# Shaping a nanobody against a T9SS sorting domain protein

The surface this nanobody covers combines a patch of beta strands, bearing both hydrophobic and polar side chains, with a short adjoining loop. It belongs to a T9SS type A sorting domain-containing protein from an Ignavibacteriales bacterium. Nothing here is measured: every structure and outcome is a computed prediction.

Target sequence: MFNSSTIIEYALLKEGVVTLNLYDITGRLVKQLVNEQKPMGRHKTTIESGNLASGVYIYSLRVDDININKKLVILK

Starting binder: DVQLVESGGGLVQPGGSLRLSCAASESIANAIRMAWYRQGPGEQRELVAVILSDGDTIYADSVKGRFTISRDNAKNMVYLLMSNLRPEDTAVYYCNRSRDGPWGQGTQVTVSS

Here is the predicted structure of the unmutated complex.
Amino acid sequence: MFNSSTIIEYALLKEGVVTLNLYDITGRLVKQLVNEQKPMGRHKTTIESGNLASGVYIYSLRVDDININKKLVILK
Amino acid sequence: DVQLVESGGGLVQPGGSLRLSCAASESIANAIRMAWYRQGPGEQRELVAVILSDGDTIYADSVKGRFTISRDNAKNMVYLLMSNLRPEDTAVYYCNRSRDGPWGQGTQVTVSS
Repeated sequence: MFNSSTIIEYALLKEGVVTLNLYDITGRLVKQLVNEQKPMGRHKTTIESGNLASGVYIYSLRVDDININKKLVILK
Repeated sequence: DVQLVESGGGLVQPGGSLRLSCAASESIANAIRMAWYRQGPGEQRELVAVILSDGDTIYADSVKGRFTISRDNAKNMVYLLMSNLRPEDTAVYYCNRSRDGPWGQGTQVTVSS
């Protein structure tokens, strides 16, 4: 049985359109997690790993002109 | 439309070292990742090393501790330093921004006594 999940937290200094995408290690888009306007403050997004194979992924967070790419390891 | 040109390959004896270079025609600073792949005779391309925009790296187990990926964003260059080379490292090496392409022509590395 598969039950793991990962929480991505971020904070906005002002409201803005947030894009959060998950890519596999080959650079292919796996899933769009967020694509909407978010208010100022702290936010959480849960990545449910039920349909994802174990491995290394990359999440990409973009708000306005800021782009952050981070490694994410999924273990099952 | 990014163009990638690999160089630095050659013939080297076991235990030797080579430094591969990859010149990109456009900025790599915001790429999701940059990677090196290799393809041996009759084999599929396999991922060798990955470098993320924050400098974090990921290596295939077969090269961990022997290969080092690095990048120079100002020059739009990605490097692969290969040390303690083995015959099984013989392959065409490719620099890559996304597996869907584009791909360069690669650079041949041959490790033979």

Numbering runs sequentially along each chain, without an antibody scheme.

The binder's CDR1 sets Ile32 against target Tyr23 and Ile58, while its Arg33 hydrogen-bonds to the target loop's backbone at Ile25 and Thr26. In CDR2, Leu52 covers target Ile58, Lys70 and Lys71, and Ser53 hydrogen-bonds to target Asn69. CDR3 meets the target loop at Thr26 and Arg28. Each step modifies the parent sequence, meaning the best design so far.

## Step 1. Ile32Leu and Ser98Gly

The bottom line on Ile32Leu with Ser98Gly is improved predicted binding. In CDR1, Leu32 keeps the contacts with target Tyr23 and Ile58 and also reaches Asn69. In CDR3, Ser98 grazes target Thr26 and Gly27, whereas glycine grazes only Thr26. Binder Val50 and Arg99 lose their packing against target Ile25 and Thr26, respectively.

Leucine branches farther from the backbone and may fit the strands better, but the replacements cannot be credited separately. Both enter the parent sequence.

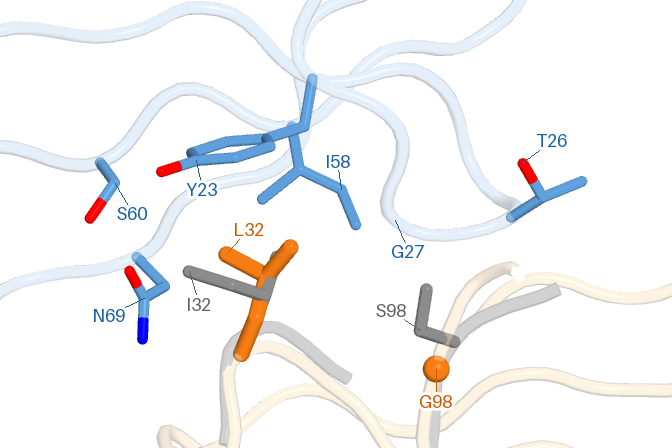
Ile32Leu and Ser98Gly near target Tyr23, Thr26, Ile58 and Asn69, with old side chains gray, new ones orange and target residues blue. Each close-up shows one of several predicted models, with close polar atoms joined by dashes; the description keeps to bonds found in a majority of the models.

## Step 2. Ala31Ile

Introducing Ala31Ile sharply lowers the binder's predicted affinity. Ala31, in CDR1, only brushes target Asn69, and the isoleucine variant cannot be placed reliably on the target. So slight a contact does not explain the loss, though a bulky, branched residue might distort the loop carrying binder Leu32 and Arg33. The parent sequence stands.

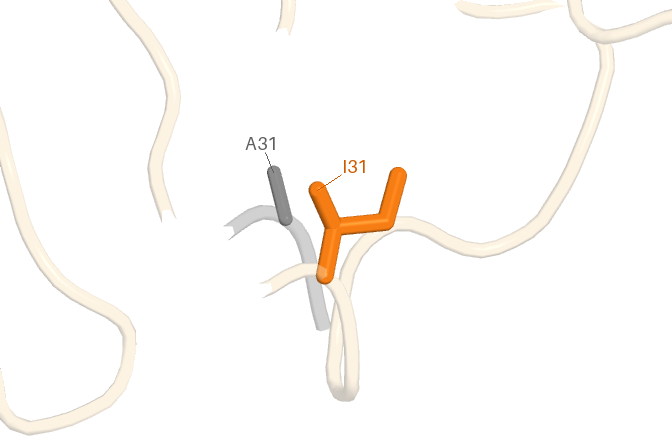
The Ala31Ile replacement, with no target residue near enough to draw.

## Step 3. Leu32Gln and Leu52Glu

When it comes to Leu32Gln with Leu52Glu, predicted binding gets much worse. Both binder leucines rest against target Ile58 in the parent, while the variant has no dependable binding geometry. Glutamate might seem a match for target Lys70 and Lys71, but burying polar groups over a hydrophobic patch probably costs too much. Neither replacement is kept.

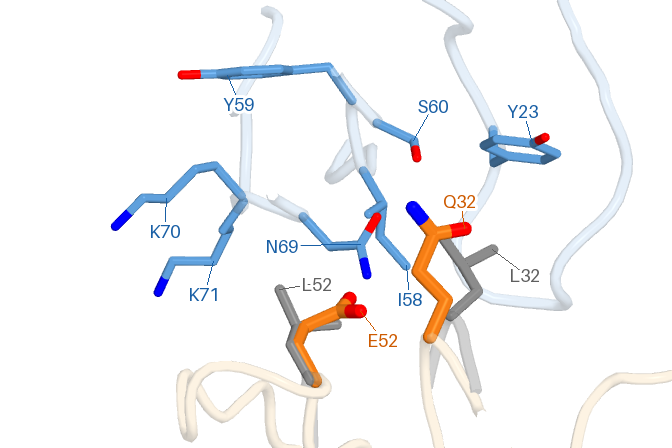
Leu32Gln and Leu52Glu laid onto the parent's pose, beside target Tyr23, Ile58, Asn69, Lys70 and Lys71.

## Step 4. Ser53Thr and Asp56Trp

When Ser53Thr and Asp56Trp are modeled, the complex is strongly destabilized. In the parent's CDR2, Ser53 hydrogen-bonds to target Asn69 and Asp56 lies against target Lys71; the variant's placement is uncertain. Threonine preserves a hydroxyl, whereas tryptophan replaces a negative charge beside lysine with a large ring, making it the likelier cause. The pair is dropped.

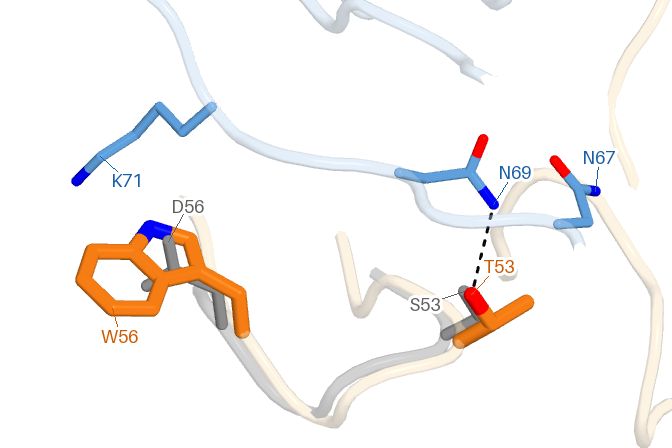
Ser53Thr and Asp56Trp with target Asn67, Asn69 and Lys71.

## Step 5. Ala29Ser

Ala29Ser yields a binder predicted to be about equivalent to the parent sequence. Neither residue at this CDR1 position makes a lasting contact with the target, so the added hydroxyl presumably has little to offer the interface. Alanine stays.

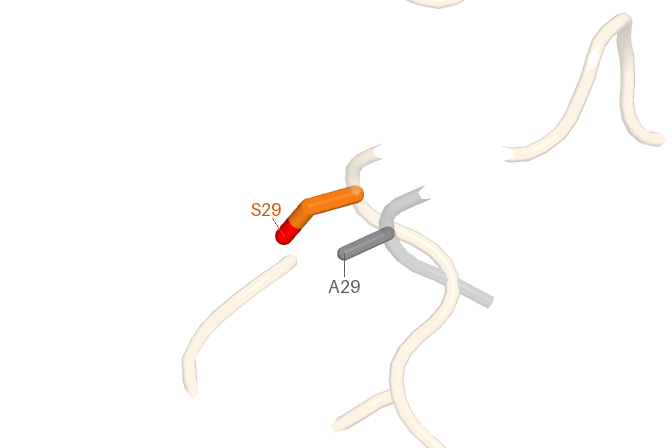
The Ala29Ser replacement, with no target residue within drawing distance.

## Step 6. Ser53Val and Asp56Ser

For Ser53Val with Asp56Ser, the prediction is far poorer binding. Valine cannot make serine's side-chain hydrogen bond to target Asn69, and serine at binder position 56 removes the charge beside target Lys71. Either loss could matter, and no trustworthy arrangement emerges to distinguish them. The parent sequence is unchanged.

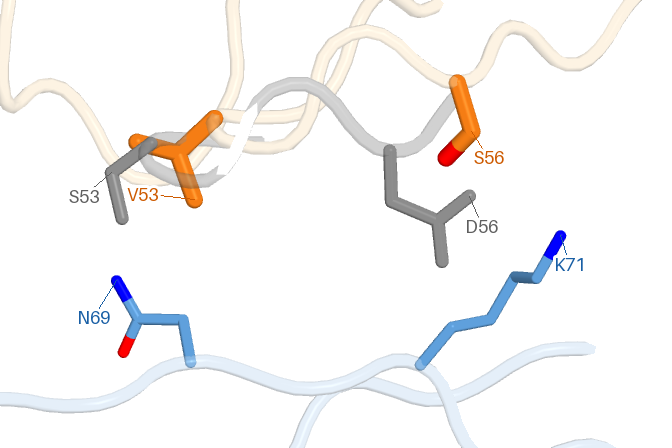
Ser53Val and Asp56Ser beside target Asn69 and Lys71.

## Step 7. Arg33Pro

Introducing Arg33Pro greatly lowers the expected affinity. This CDR1 arginine hydrogen-bonds to the backbone of target Ile25 and Thr26 and leans against Thr26 and Ile58. The variant finds no convincing position on the target. Proline has neither arginine's reach nor its hydrogen-bond donors, and it may also strain the binder's backbone. Arginine is retained.

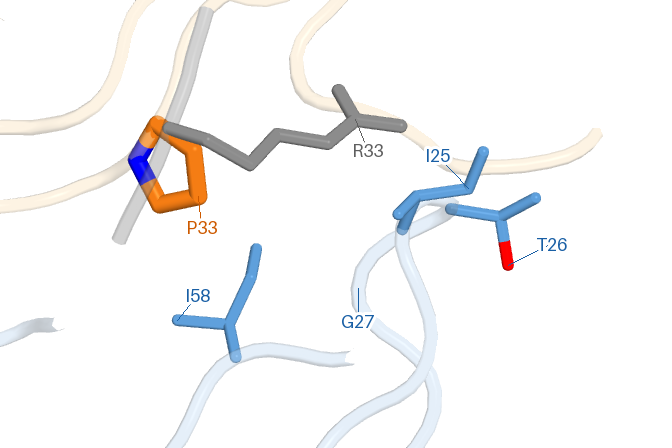
Arg33Pro laid onto the parent's pose, with target Ile25, Thr26, Gly27 and Ile58.

## Step 8. Ala31Arg and Gly98Lys

With Ala31Arg and Gly98Lys, computed binding gets much worse. The parent's small residues only skim target Asn69 and Thr26, respectively, and the variant's contacts cannot be assigned reliably. Long, positive side chains may crowd the binder's loops or suit poorly a target surface already carrying Arg28, Lys70 and Lys71. Both are discarded.

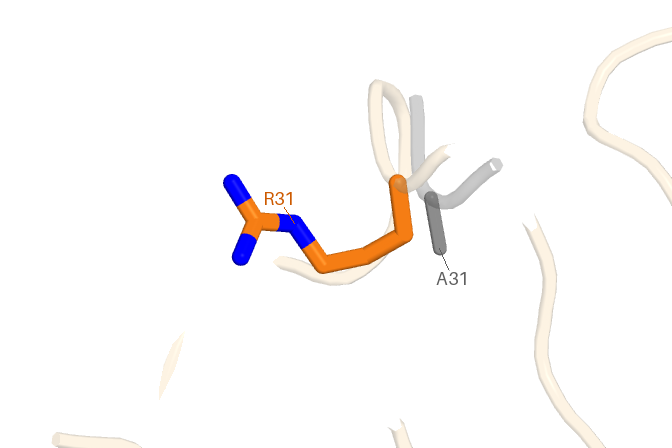
The Ala31Arg replacement, with no target residue close enough to show.

## Step 9. Ala31Gly and Ser53Ile

Modeling Ala31Gly with Ser53Ile destabilizes the complex severely, leaving its geometry unresolved. Glycine removes the methyl group near target Asn69 and may loosen CDR1, while isoleucine removes the CDR2 hydroxyl available to that same asparagine. Their shares of the loss are unknown, and neither is carried forward.

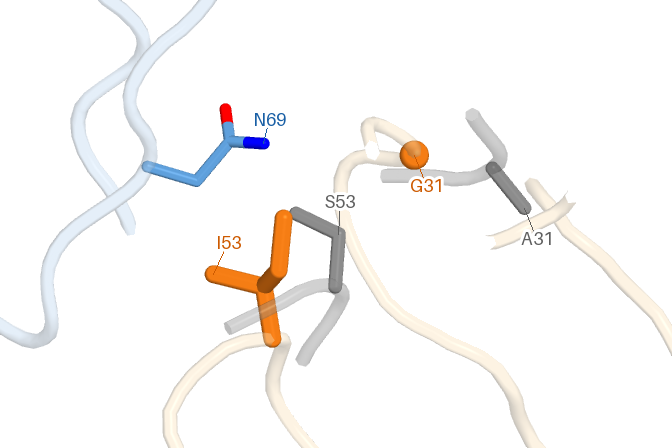
Ala31Gly and Ser53Ile with target Asn69.

## Step 10. Val50Thr and Ser53Ala

Val50Thr and Ser53Ala together yield a binder predicted to be far looser, with no well-defined placement. In CDR2, threonine adds polarity where valine lightly meets the hydrophobic target Ile25. Alanine gives up the hydrogen bond to target Asn69 without adding bulk. This hints that the hydroxyl itself matters, although the accompanying replacement clouds the comparison. The parent sequence stands.

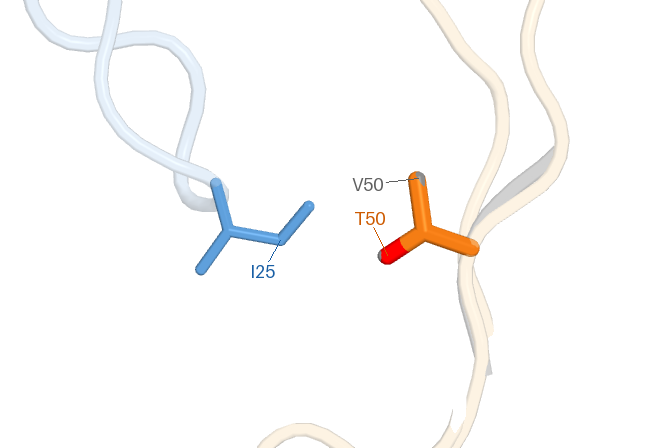
Val50Thr beside target Ile25.

## Step 11. Ser53Thr and Arg99Pro

The bottom line on Ser53Thr with Arg99Pro is better predicted binding. Binder Thr53 preserves the hydrogen bond to target Asn69. In CDR3, Arg99 lies against target Arg28, whereas proline spreads across Thr26, Gly27 and Arg28. Binder Asp100 also gains a salt bridge to that target arginine.

Proline plausibly relieves charge repulsion and stiffens CDR3, though its effect is not isolated. Threonine's acceptance here also points toward Asp56Trp as the trouble in step 4. Both replacements join the parent sequence.

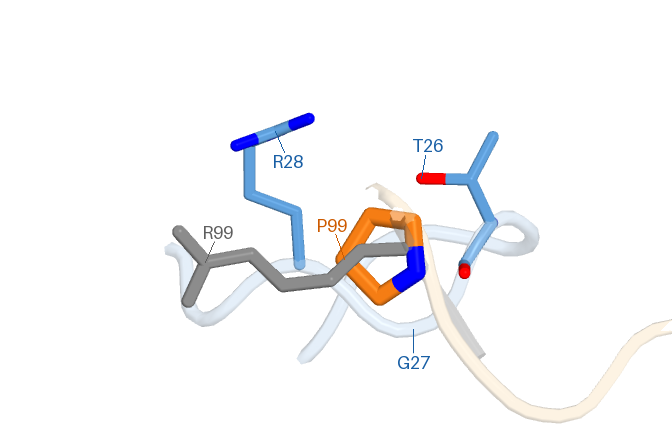
Arg99Pro with target Thr26, Gly27 and Arg28.

## Step 12. Gly98Arg

Introducing Gly98Arg leaves predicted affinity about the same. Like glycine, arginine at this CDR3 position only grazes target Thr26, although binder Pro99 loses its packing there. A long, positive residue thus appears tolerable, which casts suspicion on Ala31Arg in step 8. The parent sequence keeps glycine.

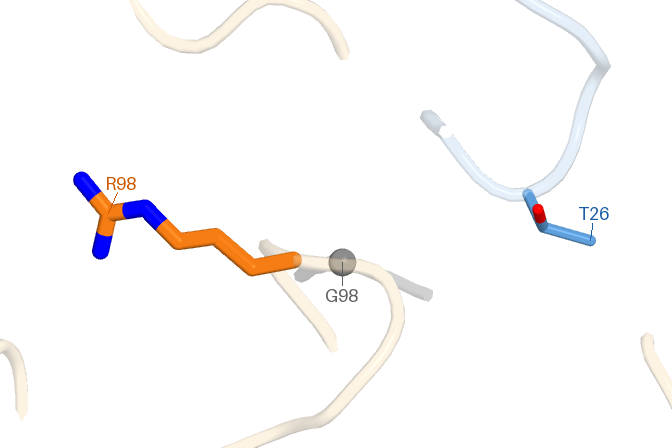
Gly98Arg near target Thr26.

## Step 13. Thr57Asn

As for Thr57Asn, predicted binding stays roughly where it was. Thr57, in CDR2, hydrogen-bonds through its backbone to target Lys71, while asparagine makes only a glancing contact. That bond may therefore contribute little. Threonine remains in the parent sequence.

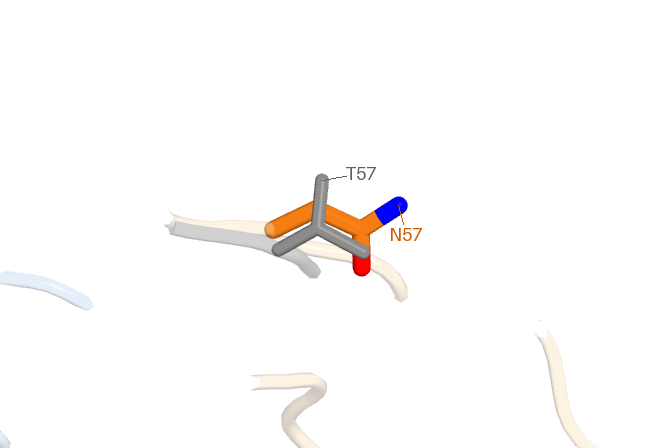
The Thr57Asn replacement, with no target residue near enough to include.

## Step 14. Leu52Val

When Leu52Val is modeled, the complex is stabilized. Valine keeps contact with target Ile58 and Lys70 and trades Lys71 for Asn69. Its CDR2 neighbors also adjust: Thr53 and Asp54 now press against target Asn69, and binder Asp56 hydrogen-bonds to the backbone of target Lys71.

The shorter hydrophobic side chain seems to let the whole loop settle more snugly, outweighing a lost salt bridge between binder Asp54 and target Lys70. Valine enters the parent sequence.

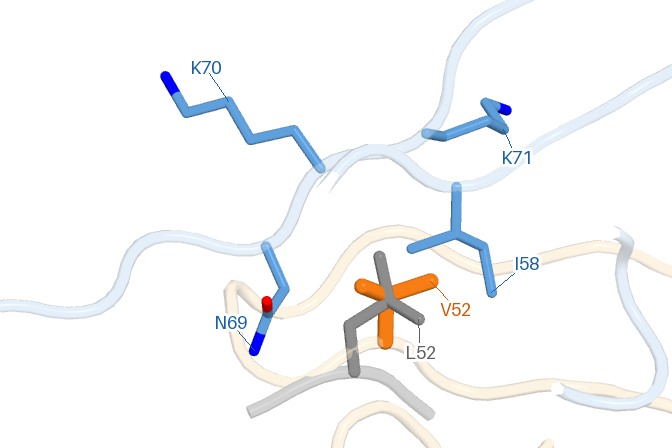
Leu52Val with target Ile58, Asn69, Lys70 and Lys71.

## Step 15. Leu32Trp

Leu32Trp yields a binder expected to be much looser. The CDR1 tryptophan retains leucine's contacts with target Tyr23, Ile58 and Asn69 and adds Gly27, but binder Val52 loses its contact with target Lys70. The large ring may wedge the surfaces apart, so touching more of the target need not mean fitting it better. Leucine stays.

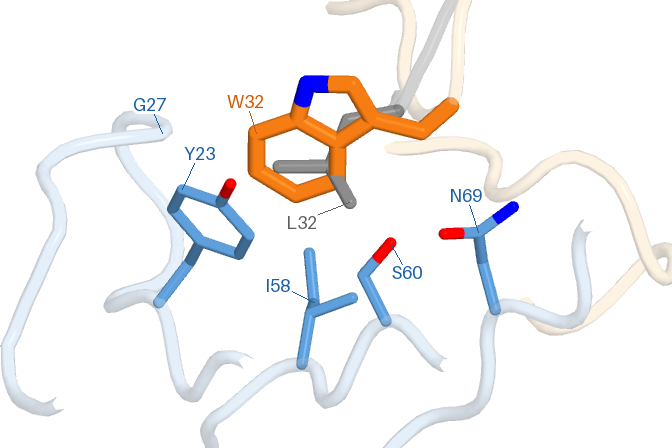
Leu32Trp among target Tyr23, Gly27, Ile58, Ser60 and Asn69.

## Step 16. Thr57Trp and Pro99Leu

For Thr57Trp with Pro99Leu, the computed result is far poorer binding. Binder Trp57 keeps the backbone hydrogen bond to target Lys71, and binder Leu99 covers the same target loop residues as proline. Binder Asp54 loses its packing against target Asn69, which hardly explains so large a decline. Added bulk in CDR2 or lost rigidity in CDR3 could contribute. Neither replacement is adopted.

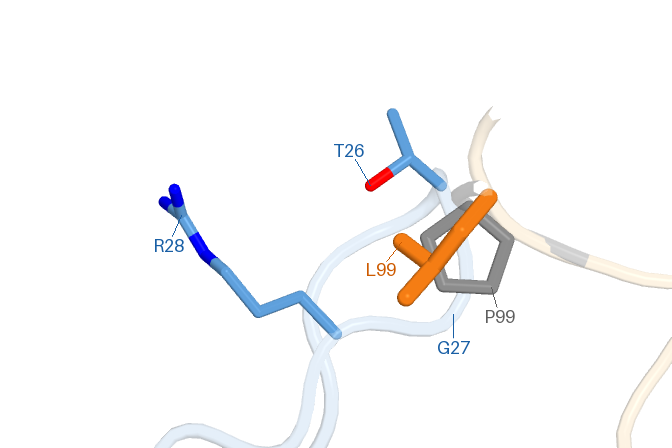
Pro99Leu beside target Thr26, Gly27 and Arg28.

## Step 17. Asp54Tyr and Pro99Lys

Introducing Asp54Tyr and Pro99Lys lowers predicted affinity steeply. In CDR2, tyrosine abandons aspartate's contacts with target Asn69 and Lys70 for Ile68. In CDR3, lysine gains a backbone-to-backbone hydrogen bond with target Thr26, but loses Gly27 and returns a positive charge to the vicinity of Arg28. Both replacements make the binder more positive, which probably suits this surface poorly. The parent sequence is retained.

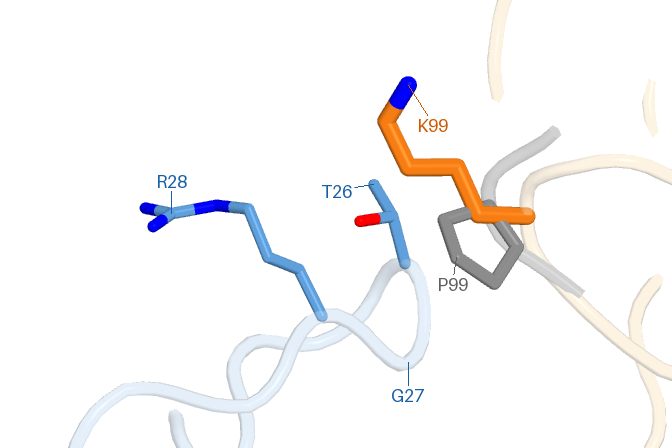
Pro99Lys with target Thr26, Gly27 and Arg28.

## The resulting design

The best design overall comes from step 14 and carries Ile32Leu, Leu52Val, Ser53Thr, Ser98Gly and Arg99Pro. It is predicted to bind far better than the starting nanobody, with moderate confidence in the modeled interface.

Final binder: DVQLVESGGGLVQPGGSLRLSCAASESIANALRMAWYRQGPGEQRELVAVIVTDGDTIYADSVKGRFTISRDNAKNMVYLLMSNLRPEDTAVYYCNRGPDGPWGQGTQVTVSS

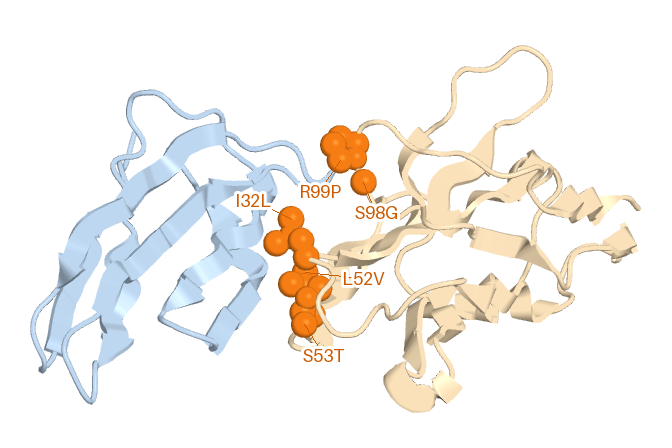
The whole final complex, with the target pale blue, the binder pale orange and side chains that differ from the start as orange spheres.

## What this target wants from a binder

Over target Tyr23 and Ile58, the predictions favor modest hydrophobic side chains: leucine at binder position 32 and valine at 52. Binder Leu47 and Ile58 extend this nonpolar contact to target Ile25 and Val56, respectively.

Around that patch, they favor binder Arg33 holding the target loop's backbone, a small hydroxyl-bearing residue at position 53 for target Asn69, and aspartates at 54 and 56 beside the target's lysines. Proline is the preferred residue at binder position 99, against target Thr26 through Arg28. The preferences at 53, 54, 56 and 99 rest on paired replacements and are less certain.

The predictions argue against making binder positions 32 and 52 both polar, placing tryptophan at 32 or proline at 33, moving away from alanine at 31, or setting a positive side chain against target Arg28.